Interviewer: The target is a putative transcriptional regulator from Bacillales: MNKFTIDDLSKKLNISKSKLRYYEKIKLIEKIERDETNNRVYSEKDFELINLIVCMRNLGISIKEIKKYIEDSLISDYSLKQILQEHKKALEIKITEYKKYIQNIDNKIGNL

The starting nanobody is: QWQLVESGGGLVQAGGSLRLSCTASGFTLSNFTNGWYRQTAGNEREWVAFILLTGDLHYADSVKGRFTISRDNAKNTVYLQMNSLKPEDTAVYYCAAFRIRRSSSSSDDSYYWGQGTPVTVSS

Here is the predicted structure of the unmutated complex.
Amino acid sequence: MNKFTIDDLSKKLNISKSKLRYYEKIKLIEKIERDETNNRVYSEKDFELINLIVCMRNLGISIKEIKKYIEDSLISDYSLKQILQEHKKALEIKITEYKKYIQNIDNKIGNL
Amino acid sequence: QWQLVESGGGLVQAGGSLRLSCTASGFTLSNFTNGWYRQTAGNEREWVAFILLTGDLHYADSVKGRFTISRDNAKNTVYLQMNSLKPEDTAVYYCAAFRIRRSSSSSDDSYYWGQGTPVTVSS
């Protein structure tokens, strides 16, 4: 009953059809069913998984990390919170590194 | 033991409002995707609204703008506020909780369903 076309997912989740096909090609999304005319048919669980992937990609989490998070785990609100907190910390470290580079550049400029 | 218990259904005139509640016991509702479904006689259950793990809310086109799903984590309860009700909204409403899995096969062991609460909208 609750079945979605690729067009439904693309519109509802704001993701291109080509990106949906790409996620299947690289096995980020697996076991997508086909109807009698060979069109993709997505379940409600596919809908949820794809929404989760889109969310994490929009926050800068890599495909490699996303595969690791969803490989064979029950994803819950608690585990998603931990994933996002860890990613935030990694981004904060990067910000500190880039600020050091900017400071070093400013110092070099000032000595010219 | 894990249970979902719906309440708040009943008889209402067209244009009226109802608020459905679904309280979980034995598990934490926010660890799951939460949804409302409805079923008319002789038909399959159809999706009405979801709260996804991301916090994103999604609605079936037939209820968008009229129904609102929400969750109170302290009370371990999910709600469906139904406004501007139509006779076509007459159904048994079911609360569901489920977790995301990589495979869509054999998903019944990851679903928790309530017993349902009937809603009748008279013209």

Designer: Every structure and binding outcome here is computed rather than measured.

Interviewer: The first swap is Ile100→Leu in the binder's CDR3, where isoleucine rests against target Glu48 and Leu49. Is it neutral for binding?

Designer: No, it's predicted to be very detrimental, and no reliable pose emerges. The residues are the same size, so branching probably matters.

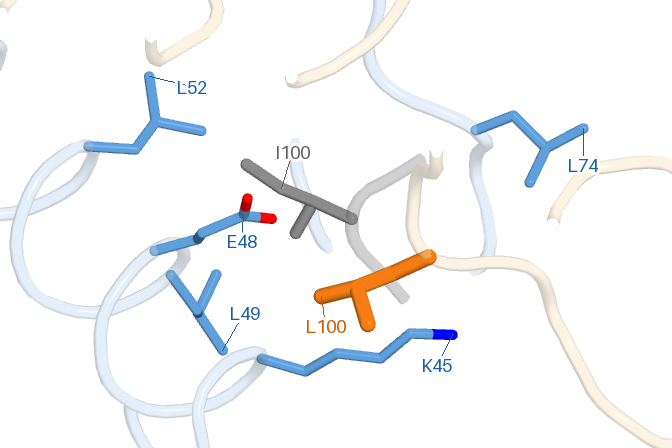
Ile100→Leu overlaid on the earlier pose, with the old side chain gray, the new one orange, and target Glu48, Leu49 and their neighbors blue. Each close-up shows one of several predicted models, with close polar atoms joined by dashes; some don't hold up in repeat predictions, and the text doesn't count them.

Interviewer: Binder Leu52, in CDR2, touches target Phe47, Glu48 and Asn51. Does Leu52→Tyr make a poorer binder?

Designer: Yes, a far poorer one in the prediction. Its placement is uncertain, so contacts can't explain why.

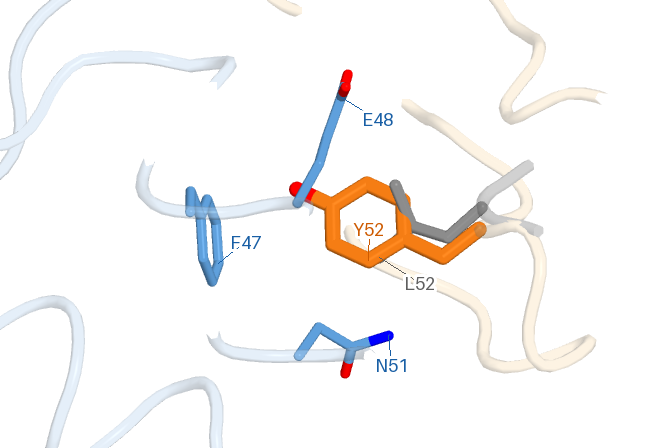
Binder Leu52→Tyr beside target Phe47, Glu48 and Asn51.

Interviewer: CDR2's Thr54 hydrogen-bonds to target Asn51 and touches target Leu52 and Cys55. What happens with Thr54→Asn?

Designer: Predicted binding falls sharply, with no dependable pose. Asparagine may be too polar for that leucine and cysteine.

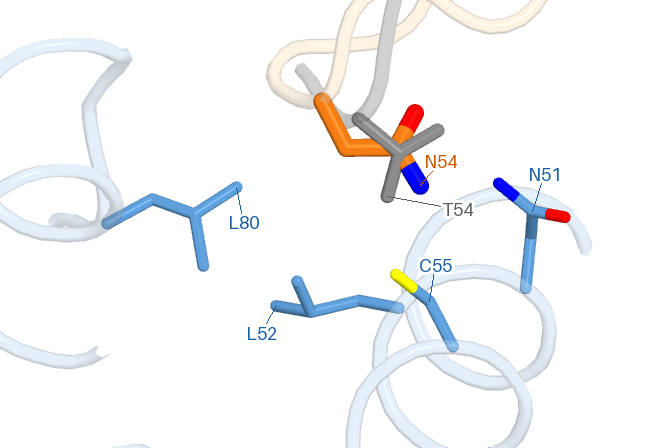
Thr54→Asn overlaid on the earlier pose, near target Asn51, Leu52, Cys55 and Leu80.

Interviewer: CDR3's Phe98 lies against target Lys45. Is Phe98→Leu harmless?

Designer: No, it's computed to be very damaging, and the binder finds no convincing position. A flat ring may support lysine's hydrocarbon stem better.

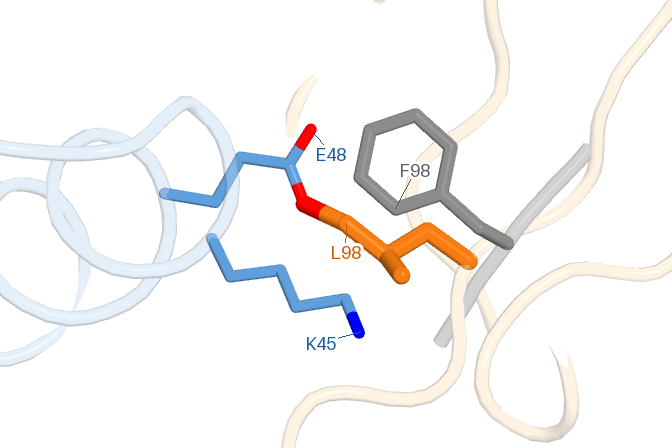
Phe98→Leu beside target Lys45 and Glu48.

Interviewer: Next door, binder Arg99 contacts target Leu74. Is Arg99→Tyr a poorer binder?

Designer: No, it's predicted to be about equivalent, so the starting design remains the current lead. Tyrosine only grazes target Lys45 and Ser76. Binder Leu53 gains a backbone hydrogen bond to target Glu48, and binder Tyr111 reaches target Met1, without evident net benefit.

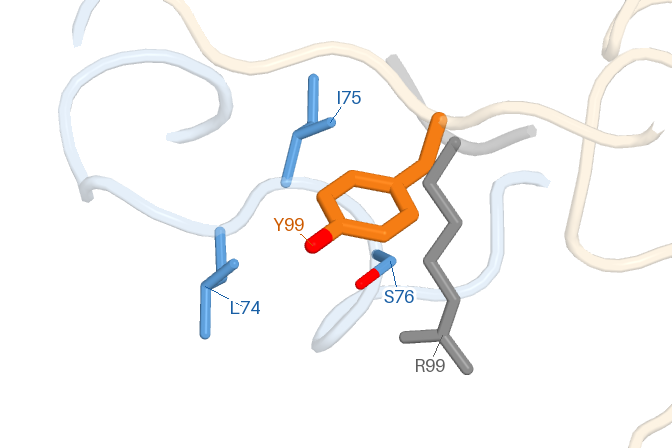
Arg99→Tyr beside target Leu74, Ile75 and Ser76.

Interviewer: What happens if Arg99→Gln comes with Asn31→Gln, in CDR1, where asparagine touches target Ser76?

Designer: Modelled binding increases, making this the current lead. Gln31 merely brushes target Ser76, and Gln99 target Lys45 and Leu74. Target Glu48 gains the backbone bond from binder Leu53 but loses its packing with binder Thr33. That bond also appeared in the previous, neutral round, so the contacts leave the gain unexplained, and neither swap can be credited alone.

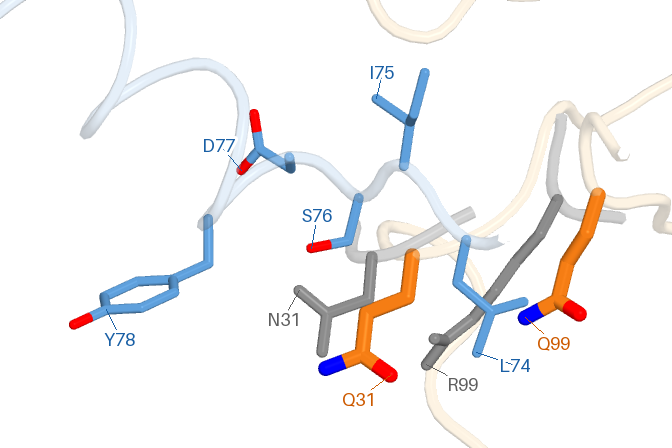
Asn31→Gln and Arg99→Gln with target Leu74 through Tyr78.

Interviewer: CDR2's His58 leans on target Phe47. Is His58→Val neutral?

Designer: Yes, about neutral in the prediction, and histidine stays. Valine touches target Phe47 and Lys12, while binder Arg102 picks up target Glu71. A ring seems dispensable at this position in this design.

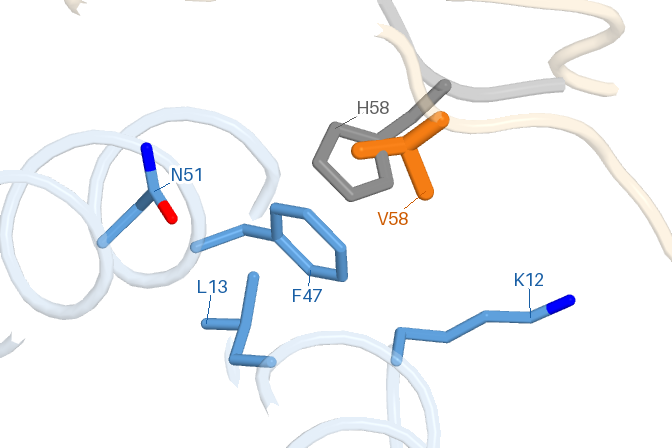
His58→Val beside target Lys12, Leu13, Phe47 and Asn51.

Interviewer: Back to binder Leu52, against target Phe47, Glu48 and Asn51. Does Leu52→Phe bind more poorly?

Designer: No, it's predicted to bind better and becomes the current lead. Phenylalanine keeps those three partners, while binder Thr33 and Tyr37 settle against target Glu48 and Met1, respectively. The larger nonpolar ring probably fills the site more snugly.

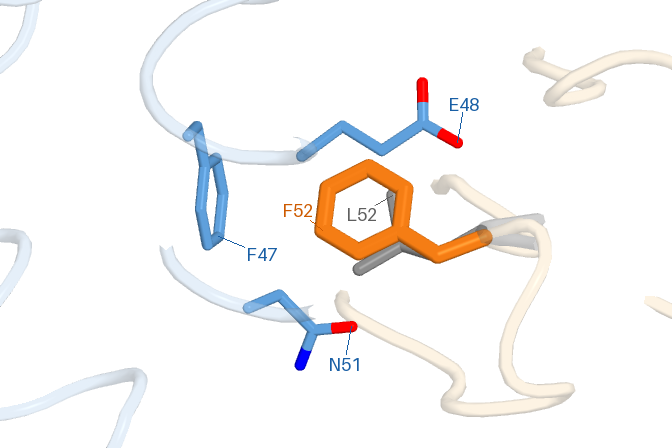
Binder Leu52→Phe beside target Phe47, Glu48 and Asn51.

Interviewer: Binder Phe98 still rests on target Lys45. What does Phe98→Tyr do?

Designer: Computed binding decreases. Tyrosine loses that contact and only skims target Glu48, and binder Tyr111 parts from target Met1. The hydroxyl may draw the ring out of place.

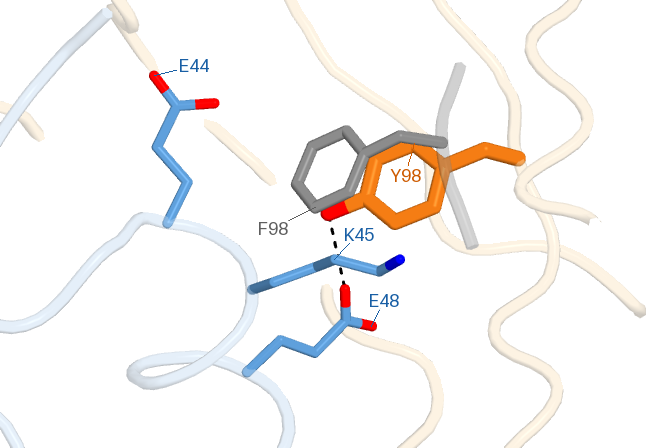
Phe98→Tyr beside target Glu44, Lys45 and Glu48.

Interviewer: And Phe98→Leu, at that same lysine contact: is it neutral in the current lead?

Designer: No, it's again predicted to be detrimental. Leucine finds no lasting partner. Binder Gln99 gains target Leu74, but binder Leu53 loses its bond to target Glu48, and binder Trp113 leaves target Met1. The position appears to prefer a plain aromatic ring.

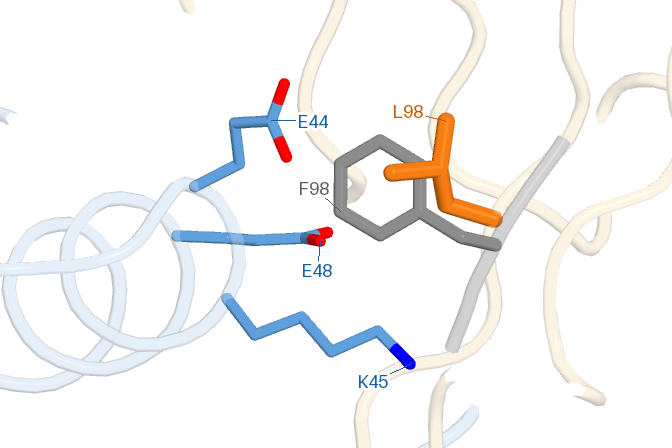
Phe98→Leu beside target Glu44, Lys45 and Glu48.

Interviewer: Binder His58 now touches target Phe47 and hydrogen-bonds to target Asn51. Is His58→Trp a poorer binder?

Designer: Yes, far poorer as modelled. Tryptophan reaches target Phe4, Lys12 and Phe47 but drops the hydrogen bond. Framework Trp47 loses its backbone bond to target Asn2 and its contact with target Lys12, and binder Phe50 comes off target Phe47. The double ring probably crowds its neighbors.

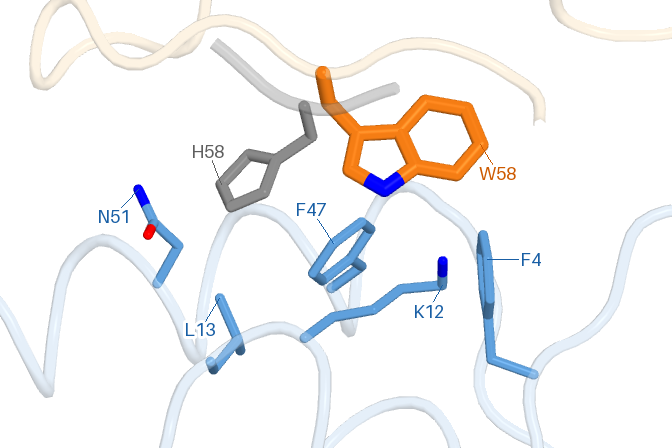
His58→Trp among target Phe4, Lys12, Leu13, Phe47 and Asn51.

Interviewer: Suppose binder Phe52, against target Phe47, Glu48 and Asn51, gains a hydroxyl through Phe52→Tyr. What happens?

Designer: Predicted binding decreases. Those partners remain, but binder Trp47 trades target Lys12 for Glu44, and binder Tyr37 and Phe50 lose target Met1 and Glu44, respectively. As tyrosine also fared badly against leucine, its hydroxyl may be hard to accommodate.

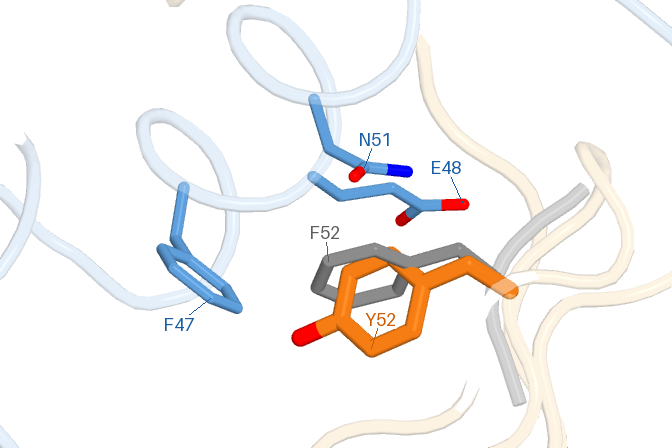
Phe52→Tyr beside target Phe47, Glu48 and Asn51.

Interviewer: Is it neutral to combine Phe52→Tyr with Phe98→Tyr, changing the rings on target Phe47 and Lys45 together?

Designer: No, the pair is predicted to be detrimental, like each alone. Tyr52 keeps its partners, with the same surrounding shifts as before. Tyr98 leaves target Lys45 to touch and hydrogen-bond with target Glu48, which apparently doesn't repay the losses.

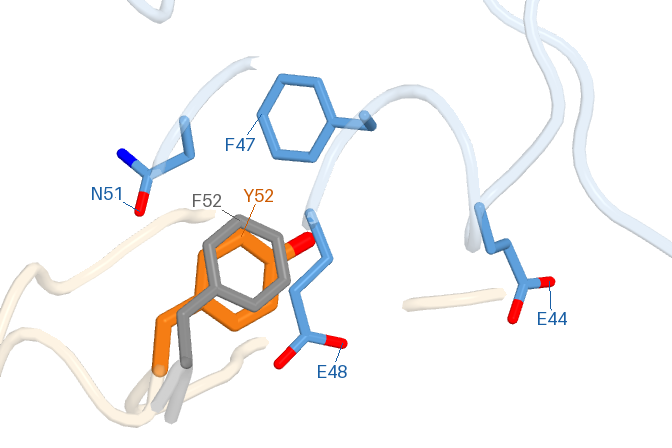
Phe52→Tyr in the double swap, beside target Glu44, Phe47, Glu48 and Asn51.

Interviewer: CDR3's Tyr111 contacts target Met1 and Lys45 and hydrogen-bonds to target Glu44. Does Tyr111→Glu make a poorer binder?

Designer: Yes, it's expected to be poorer. Glutamate holds no stable contact, and binder Tyr37, Leu53 and Phe98 lose their links to target Met1, Glu48 and Lys45, respectively. Losing the ring probably loosens this patch, and target Glu44 may repel the new charge.

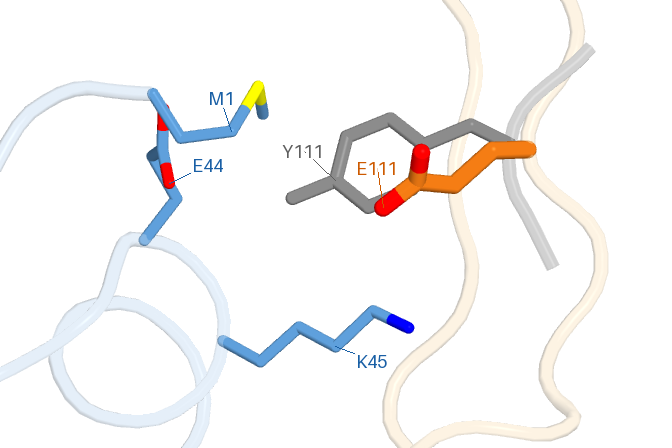
Tyr111→Glu beside target Met1, Glu44 and Lys45.

Interviewer: What if Phe52→Val shrinks the side chain spanning target Phe47, Glu48 and Asn51?

Designer: Computed binding drops steeply. Of those three, valine reaches only Glu48. Binder Phe50 gains target Phe4, but binder Asp56 loses its hydrogen bond to target Asn51, and binder Tyr37 leaves target Met1. Valine looks too small for the site.

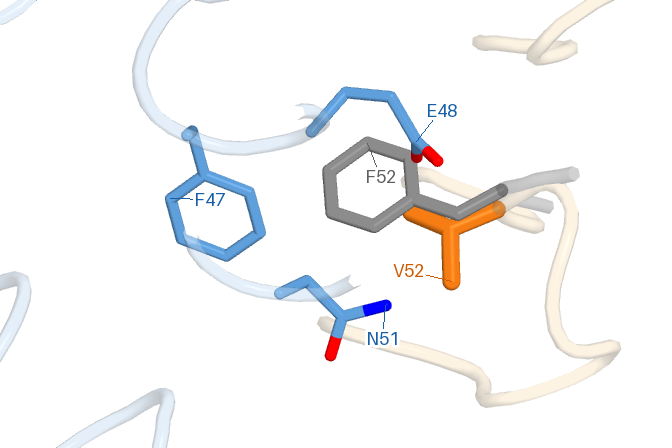
Phe52→Val beside target Phe47, Glu48 and Asn51.

Interviewer: In CDR3, Ser110 just brushes target Lys45, while Tyr111 engages target Met1, Glu44 and Lys45. Is Ser110→Tyr with Tyr111→Val neutral?

Designer: No, it's modelled as detrimental. Neither new residue keeps hold of the target. Binder Tyr37 and Trp113 lose target Met1, and binder Phe98 loses target Lys45. The swaps' effects can't be separated, but a tyrosine one position earlier seems no substitute.

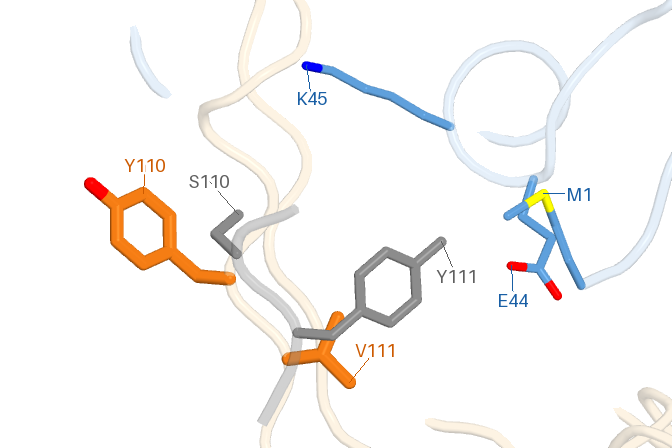
Ser110→Tyr and Tyr111→Val beside target Met1, Glu44 and Lys45.

Interviewer: Binder His58 still meets target Phe47 and Asn51. Is His58→Tyr a poorer binder?

Designer: No, it's a better one by prediction, and becomes the current lead. Tyrosine keeps a hydrogen bond to target Asn51 and lies against target Lys12, Leu13, Phe47 and Asn51. It seems to cover more surface than histidine or valine without tryptophan's crowding.

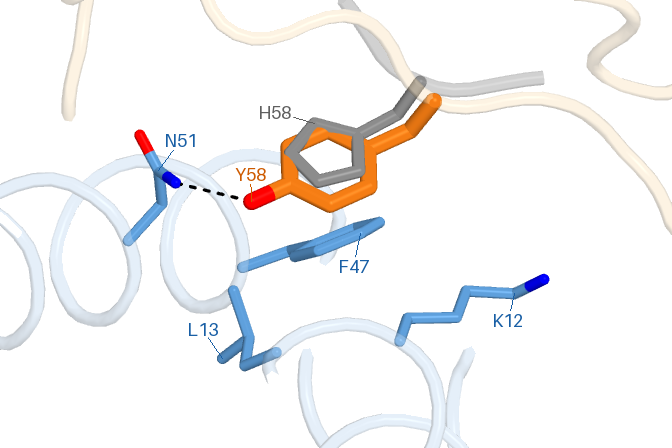
His58→Tyr beside target Lys12, Leu13, Phe47 and Asn51.

Interviewer: Binder Thr54 hydrogen-bonds to target Asn51 and touches target Leu52 and Cys55. What happens with Thr54→Ile?

Designer: Predicted binding increases, and the swap is kept. Isoleucine gives up the hydrogen bond and nestles against target Leu52 and Leu80. Binder Leu53 also reaches target Leu80, binder Arg101 meets target Asp46, and the backbones of binder Ser103 and target Glu30 hydrogen-bond. Given asparagine's result, this patch probably rewards nonpolar packing.

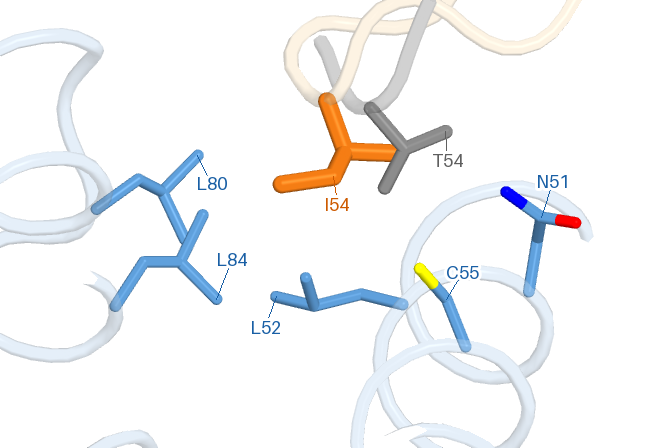
Thr54→Ile beside target Asn51, Leu52, Cys55, Leu80 and Leu84.

Interviewer: Which design ranks best overall?

Designer: The one carrying Asn31→Gln, Leu52→Phe, Thr54→Ile, His58→Tyr and Arg99→Gln. It is predicted to bind far better than the start, with a confidently modelled interface.

Its sequence is: QWQLVESGGGLVQAGGSLRLSCTASGFTLSQFTNGWYRQTAGNEREWVAFIFLIGDLYYADSVKGRFTISRDNAKNTVYLQMNSLKPEDTAVYYCAAFQIRRSSSSSDDSYYWGQGTPVTVSS

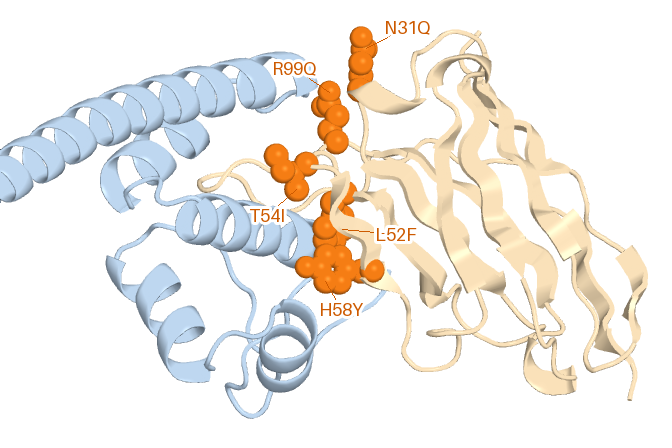
The final complex, with the target pale blue, the binder pale orange and the side chains that differ from the start as orange spheres.

Interviewer: What does this target want from a binder?

Designer: The predictions favor closely fitted, largely nonpolar side chains in CDR2: Phe52 against target Phe47, Glu48 and Asn51, Ile54 against target Leu52 and Leu80, and Tyr58 combining ring contacts with a hydrogen bond to target Asn51. In CDR3, they favor Phe98 and Tyr111 around target Lys45, and beta-branched Ile100 against target Glu48 and Leu49. Binder position 99 seems more tolerant.

Other modelled contacts are untested by swaps. Framework Tyr37 and Trp47 hydrogen-bond to target Glu44 and Asn2, while binder Asp61, Arg101 and Asp108 form salt bridges with target Lys12, Asp46 and Lys45, respectively.

On the binder, the predictions argue against tyrosine or valine at 52, asparagine at 54, tryptophan at 58, leucine or tyrosine at 98, leucine at 100 and glutamate at 111. They favor a side chain that fits its own site while preserving its neighbors' contacts.